The target is an outer membrane protein chaperone from Betaproteobacteria, possibly a single domain of it.

Target sequence: MRLSGWCAMAALALALPASASFAQNRIGFVSQERIMRESAAAQRAQKKFEADFSKRQQELSKLGEHLRKLQENLERNAMTMSESERAKREREFNEANRELQRKDREFREDVNAFRNEQGSVILNRATQIVRKIAESEKLDVVLQEGQVVWFSPRIDITDKVIKALDDPKAAK

Starting minibinder sequence: MTAKELKKKLRKALFKKFFLQMMLLFVAEQNAGGGEREAVERADEAALDRFLRDPYAAHREVKRAEEAERRARGE

This is the structural model for those sequences.
């Protein structure tokens, strides 16, 4: 009678599933670059950037072009101007240059503040969504571009994160 | 398409390109190690300099690319 061989094989089969389940770590991957490129949140921030900065950028570009033309005129016509006319033109240049430098500095500061605010808002919301997905799917860690050389598409949760970012109900 | 419509489209493209570049550099800054942070800061400054200095530079680049494409097609 060979009933003892069958019992041993059945016991071995029951042990394998428990061992495999206990030994595995579950990893996710999220692309922050794709979130910035593809999410509606990023597209809304882009439209806000245009609305808030378009006129100021155009004014700076025009003022910079005006100063360039003043400088060229001074250089080209120095020999034909009276001393009085040259001094007037140089004062006009210096005044416009100080205004440009002030406006350029303010614009750059405001752009940097906008970037940091909107970038942080988008990434912080994305992190909250990643945490929810990781809890729901029992992920042990979620990695991003700067932390990996290569990843399998199987572990990529970026599409789920973008979908959740774009869903008004999930954002609440 | 009129010249006014073309300028409007080129300005929108300029803003979209810069915005995306700005956001990707923000991501790079968040992930940067100590040695990489200065490079990201320089890239940020360079991108902003281009955005402010030559709004028509993007227009000229588009025109040059269109001309090169026409020459490649034999037009």
């Amino acid at each position: 009678m060979r009933l003892s061989g069958w019992c041993a094989m059945a016991a071995l089969a029951l042990a394998l599933p428990a061992s495999a389940s206990f030994a595995q770590n579950r990893i996710g991957f999220v692309s922050q670059e794709r979130i910035m490129r593809e999410s509606a949140a990023a597209q809304r921030a882009q439209k806000k950037f245009e609305a808030d900065f378009s006129k100021r950028q155009q004014e700076l570009s025009k003022l910079g072009e005006h100063l360039r033309k003043l400088q060229e005129n001074l250089e080209r016509n120095a020999m034909t101007m009276s001393e009085s006319e040259r001094a007037k033109r140089e004062r006009e240049f210096n005044e416009a240059n100080r205004e440009l430098q002030r406006k350029d500095r303010e614009f750059r500061e405001d752009v940097n503040a906008f970037r940091n605010e909107q970038g942080s808002v988008i990434l912080n919301r994305a992190t909250q969504i990643v945490r929810k997905i990781a809890e729901s799917e029992k992920l042990d860690v979620v990695l991003q571009e700067g932390q990996v050389v290569w990843f399998s598409p199987r572990i990529d949760i970026t599409d789920k994160v973008i979908k959740a970012l774009d869903d008004p109900k999930a954002a609440k | 398409m009129t010249a006014k419509e073309l300028k409007k489209k080129l300005r929108k493209a300029l803003f979209k390109k810069f915005f995306l570049q700005m956001m990707l550099l923000f991501v790079a800054e968040q992930n940067a190690g100590g040695g990489e942070r200065e490079a990201v800061e320089r890239a940020d400054e360079a991108a902003l300099d281009r955005f402010l200095r030559d709004p028509y530079a993007a227009h000229r680049e588009v025109k040059r690319a269109e001309e090169a494409e026409r020459r490649a097609r034999g037009e």

All structures and binding changes described here were predicted by computer, and none was measured experimentally.

## Arg11→Gln

Arg11, on the binder's first helix, hydrogen-bonded to target Ser54 and Gln57 and lay against Gln58. With glutamine in its place, computed binding hardly moved, and the starting design remained the reference. Gln11 hydrogen-bonded to Ser54 and Gln58, so a neutral polar side chain apparently served this patch as well as a charged one.

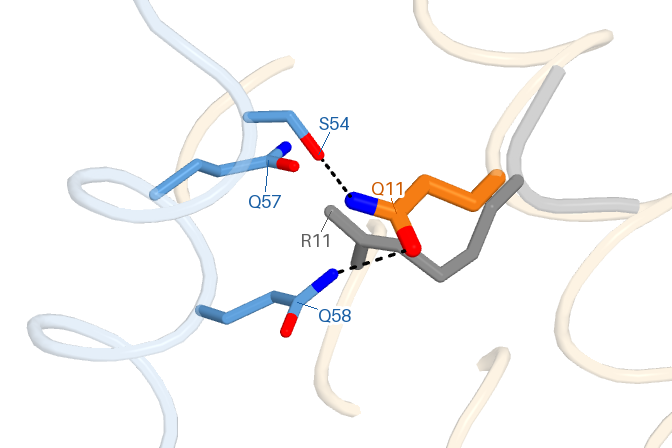
Arg11→Gln beside target Ser54, Gln57 and Gln58, with the old side chain in gray, the new one in orange and target residues in blue. These views use one predicted model apiece and draw its polar contacts as dashes; the description keeps to bonds found in a majority of the models.

## Phe26→Tyr

Farther along that helix, Phe26 rested on target Arg115, Asn116, Gly119, Ser120 and Leu123. The tyrosine mutant was predicted to bind about equally well and was not kept. It preserved all these contacts and added a hydrogen bond to the Ser120 backbone. The ring probably did the useful work, since a new hydrogen bond often only repays the cost of stripping water from its partners.

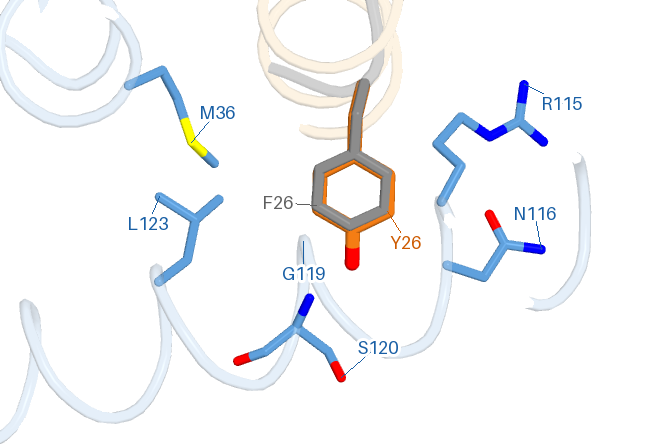
Phe26→Tyr with target Met36, Arg115, Asn116, Gly119, Ser120 and Leu123.

## Phe18→Leu

Phe18, in the middle of the first helix, touched two hydrophobic target residues, Phe49 and Val111. Changing it to leucine sent computed binding down. Leu18 reached only Phe49, and binder Phe51 lost its hold on target Phe49 and Gln57. Although binder Met22 picked up Val111, the smaller leucine seemed unable to fill the space as the ring had.

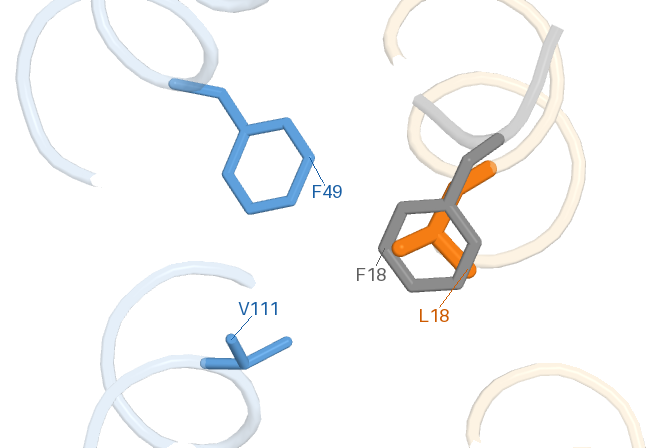
Phe18→Leu with target Phe49 and Val111.

## Asp49→Trp

On the binder's second helix, Asp49 formed a salt bridge with target Arg108. The modelled interface deteriorated when it became tryptophan. The indole lay against Phe107, Arg108 and Val111, but the binder shifted, separating its Phe19 from target Ala42 and its Met22 from target Phe49. The new packing presumably could not make up for the missing charge pair and the disturbed fit.

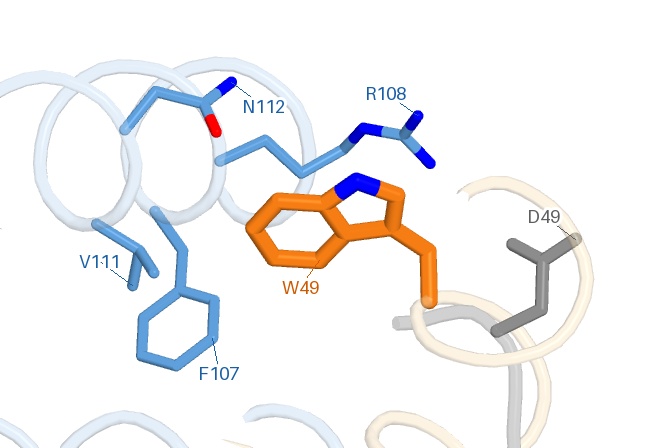
Asp49→Trp with target Phe107, Arg108, Val111 and Asn112.

## Phe18→Lys

This mutant put lysine in place of the ring that spanned target Phe49 and Val111. It was predicted to impair binding. Like leucine, lysine retained only Phe49, and the backbone hydrogen bond from binder Phe51 to target Gln57 disappeared again. A slender chain with a charged tip was likely a poor substitute for a broad nonpolar face.

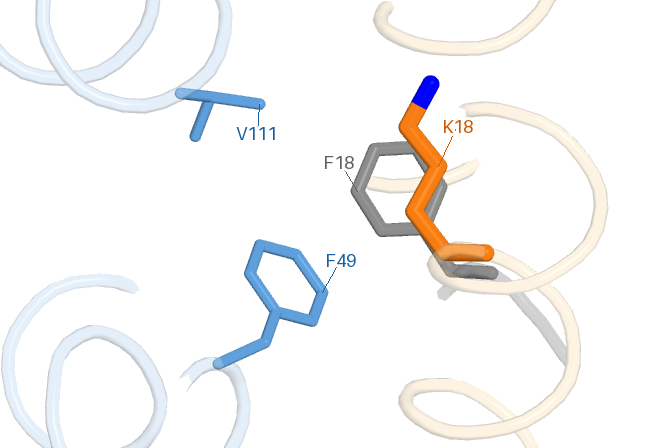
Phe18→Lys with target Phe49 and Val111.

## Asp44→Tyr

Asp44, on the second helix, was paired with target Arg115 in a salt bridge. With tyrosine here, computed binding went up, and this mutant became the reference. Tyr44 packed against Arg115 and Asn112 and hydrogen-bonded to the latter. Aromatic rings sit well against arginine, and binder Glu29 already offered Arg115 a counter-charge, which may explain why this aspartate could be traded for more contact surface.

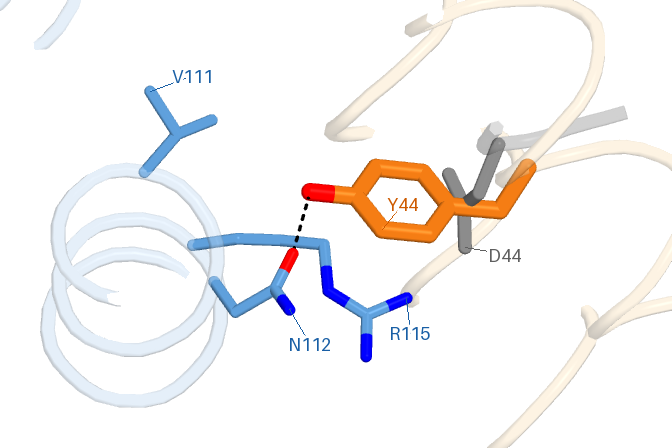
Asp44→Tyr with target Val111, Asn112 and Arg115.

## Tyr56→Phe

In the new reference, Tyr56 of the second helix leaned on target Leu60. Removing its hydroxyl left the predicted binding essentially unchanged, and the tyrosine stayed. Phe56 made no consistent contact with the target, which suggested that the Leu60 contact had contributed little.

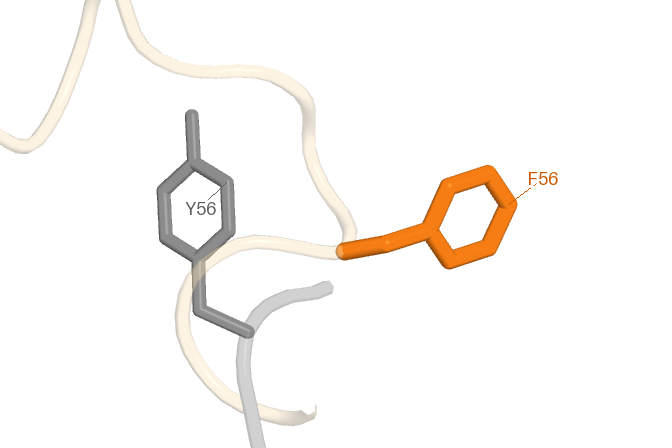
Tyr56→Phe, with the old binder superimposed on the new pose and no target residue near enough to draw.

## Phe15→His

Phe15, on the first helix, covered target Phe49, Glu50, Phe53, Ser54 and Gln57. The modelled interface was no better or worse with histidine, so the reference stood. His15 gave up Phe53 but hydrogen-bonded to Gln57, while binder Arg11 lost its bonds to Gln57 and the Ser54 backbone. This patch is partly polar, which may be why it accepted a smaller, more polar ring.

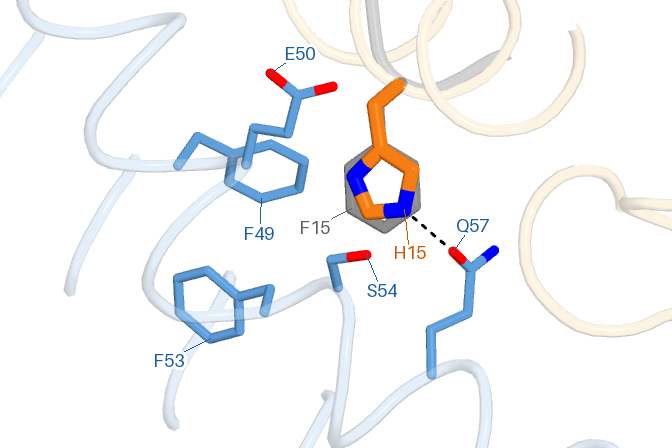
Phe15→His with target Phe49, Glu50, Phe53, Ser54 and Gln57.

## Phe18→Arg

Here arginine replaced the phenylalanine lying between target Phe49 and Val111. Computed binding fell. Arg18 found no stable partner, and binder Arg11 lost its hydrogen bonds to target Ser54 and Gln57. Leucine, lysine and arginine had each let go of Val111, so the likeliest common explanation was that this position needed a large hydrophobic group touching both target residues.

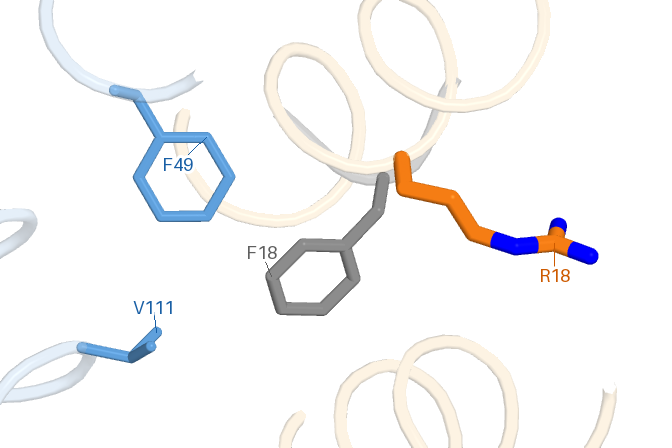
Phe18→Arg with target Phe49 and Val111.

## Phe26→Asp

Aspartate was substituted for the ring that lay along the target helix from Arg115 to Leu123. The mutation was predicted to impair binding. Asp26 made a salt bridge with Arg115, as did binder Glu41, but the packing on Asn116, Gly119, Ser120 and Leu123 was gone. Given that tyrosine had been tolerated, covering this surface seemed to matter more than adding charge pairs.

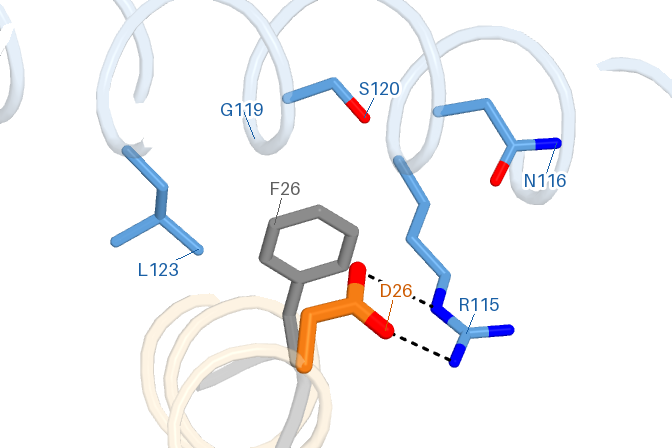
Phe26→Asp with target Arg115, Asn116, Gly119, Ser120 and Leu123.

## Phe15→Met

Methionine took over from Phe15, whose ring touched target Phe49, Glu50, Phe53, Ser54 and Gln57. Computed binding held steady, and the mutation was not carried forward. Met15 kept all of those partners except Gln57, though binder Arg11 no longer hydrogen-bonded to Ser54. Together with the histidine result, this implied that a fairly large side chain sufficed, aromatic or not.

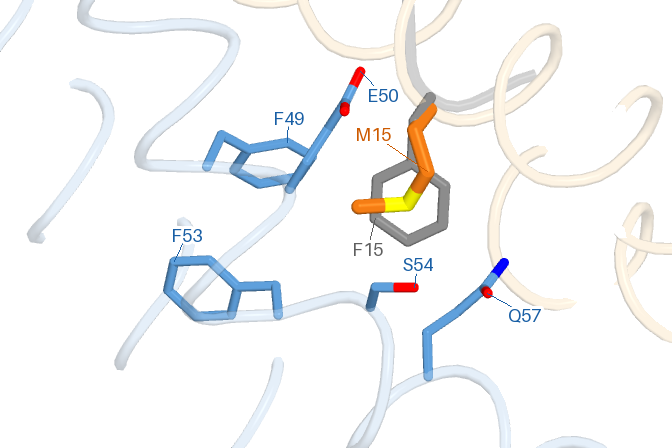
Phe15→Met with target Phe49, Glu50, Phe53, Ser54 and Gln57.

## Pro55→Ala

Pro55, within the second helix, only grazed target Gln57 and Ser61. The modelled interface improved with alanine, and Asp44→Tyr/Pro55→Ala became the reference. Ala55 settled against Gln57, and binder Tyr56 now reached target Glu65. Binder Arg11 exchanged its hydrogen bonds for a salt bridge with target Glu50 and packing on Ser54. Proline lacks the amide hydrogen that helical hydrogen bonding requires, so alanine may have let the helix seat itself better.

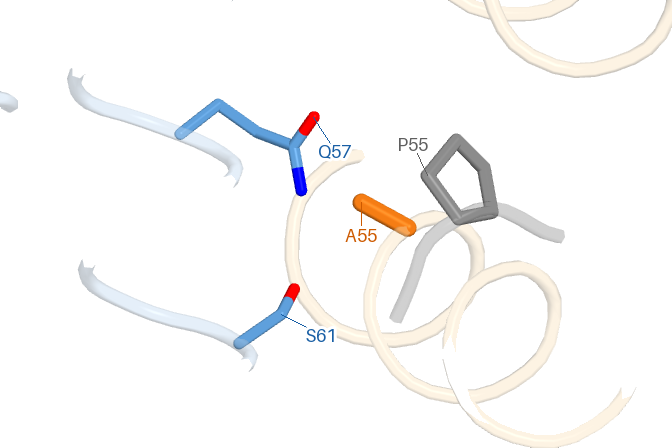
Pro55→Ala with target Gln57 and Ser61, the old binder superimposed on the new pose.

## Phe26→His

Phe26, still in contact with target Arg115, Asn116, Gly119, Ser120 and Leu123, was changed to histidine. Predicted binding stayed level, leaving the reference as it was. His26 packed on Arg115, Asn116 and Gly119 and hydrogen-bonded to the Ser120 backbone, but fell short of Leu123. Phenylalanine, tyrosine and histidine all offer a flat ring, which aspartate lacks, and such a ring probably fits well over the space left by Gly119.

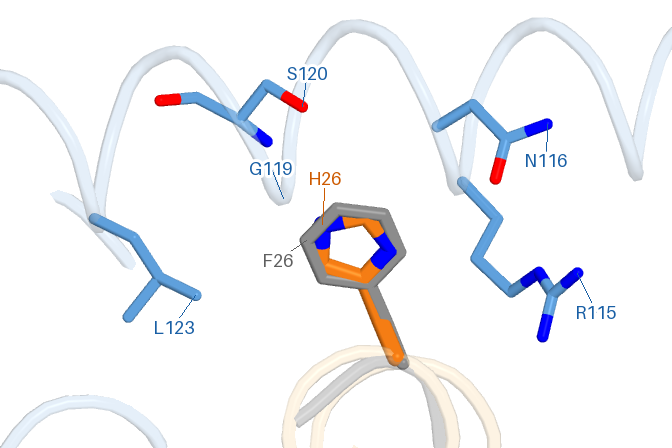
Phe26→His with target Arg115, Asn116, Gly119, Ser120 and Leu123.

## Met22→Ile

Met22, on the first helix, touched target Phe49, Phe114 and Arg115. Isoleucine made no appreciable difference to computed binding and was not adopted. Ile22 reached only Arg115, but binder Phe19 took up Phe114, and binder Met23 moved from Arg115 to Gln118 and Gly119. These neighbours may have compensated for the shorter side chain.

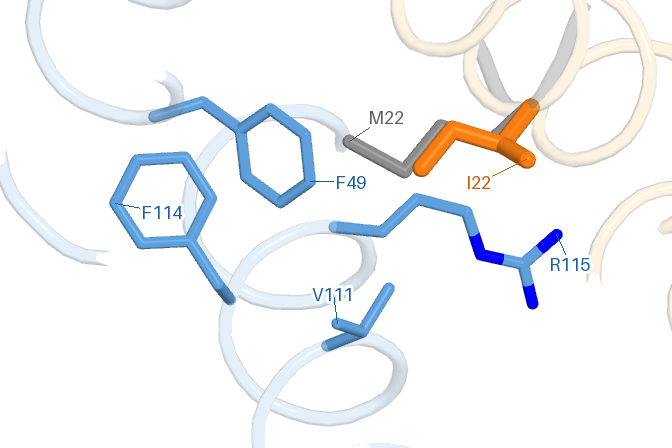
Met22→Ile with target Phe49, Val111, Phe114 and Arg115.

## Arg11→Glu

In the reference, Arg11 formed a salt bridge with target Glu50 and lay against Ser54. Reversing its charge was predicted neither to improve nor to impair binding, and the arginine was retained. Glu11 hydrogen-bonded to Ser54 and Gln58, just as glutamine had. The salt bridge therefore looked dispensable, probably because several polar partners lay within reach.

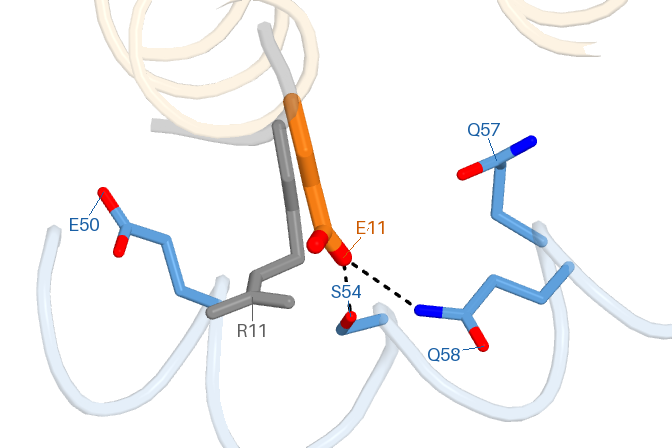
Arg11→Glu with target Glu50, Ser54, Gln57 and Gln58.

## What the target wants

The best design was Asp44→Tyr/Pro55→Ala, whose confidently modelled interface was predicted to be far better than the starting one.

Final sequence: MTAKELKKKLRKALFKKFFLQMMLLFVAEQNAGGGEREAVERAYEAALDRFLRDAYAAHREVKRAEEAERRARGE

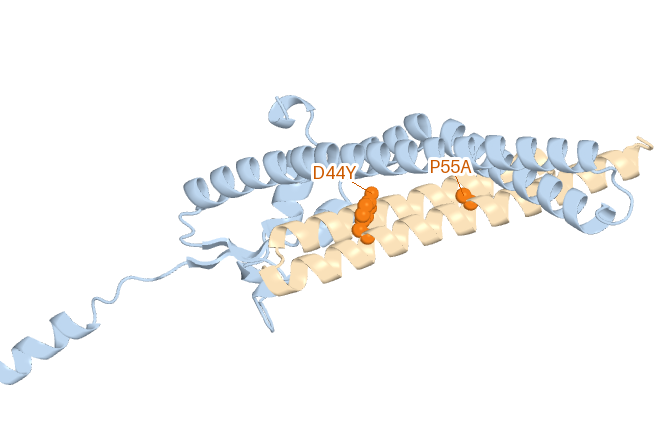
The final complex, with the target in pale blue, the binder in pale orange and the mutated side chains, Tyr44 and Ala55, as orange spheres.

The predictions favored a first helix that laid large side chains along the target. Binder position 18 did best with phenylalanine spanning target Phe49 and Val111, and position 26 called for a ring over the surface around target Gly119. Position 15 accepted phenylalanine, histidine or methionine, position 22 methionine or isoleucine, and position 11 polar residues of either charge or none. Binder Phe19, Met23, Val27, Phe51 and Leu52 also lined the interface but were never varied.

On the second helix, the predictions favored tyrosine at 44 against target Arg115, alanine over proline at 55, and keeping Asp49 paired with target Arg108. Tyr44 touched only Arg115 in the final model, so its packing looked more dependable than its hydrogen bond to Asn112. They argued against smaller or charged residues at 18, aspartate at 26 and the bulk of tryptophan at 49.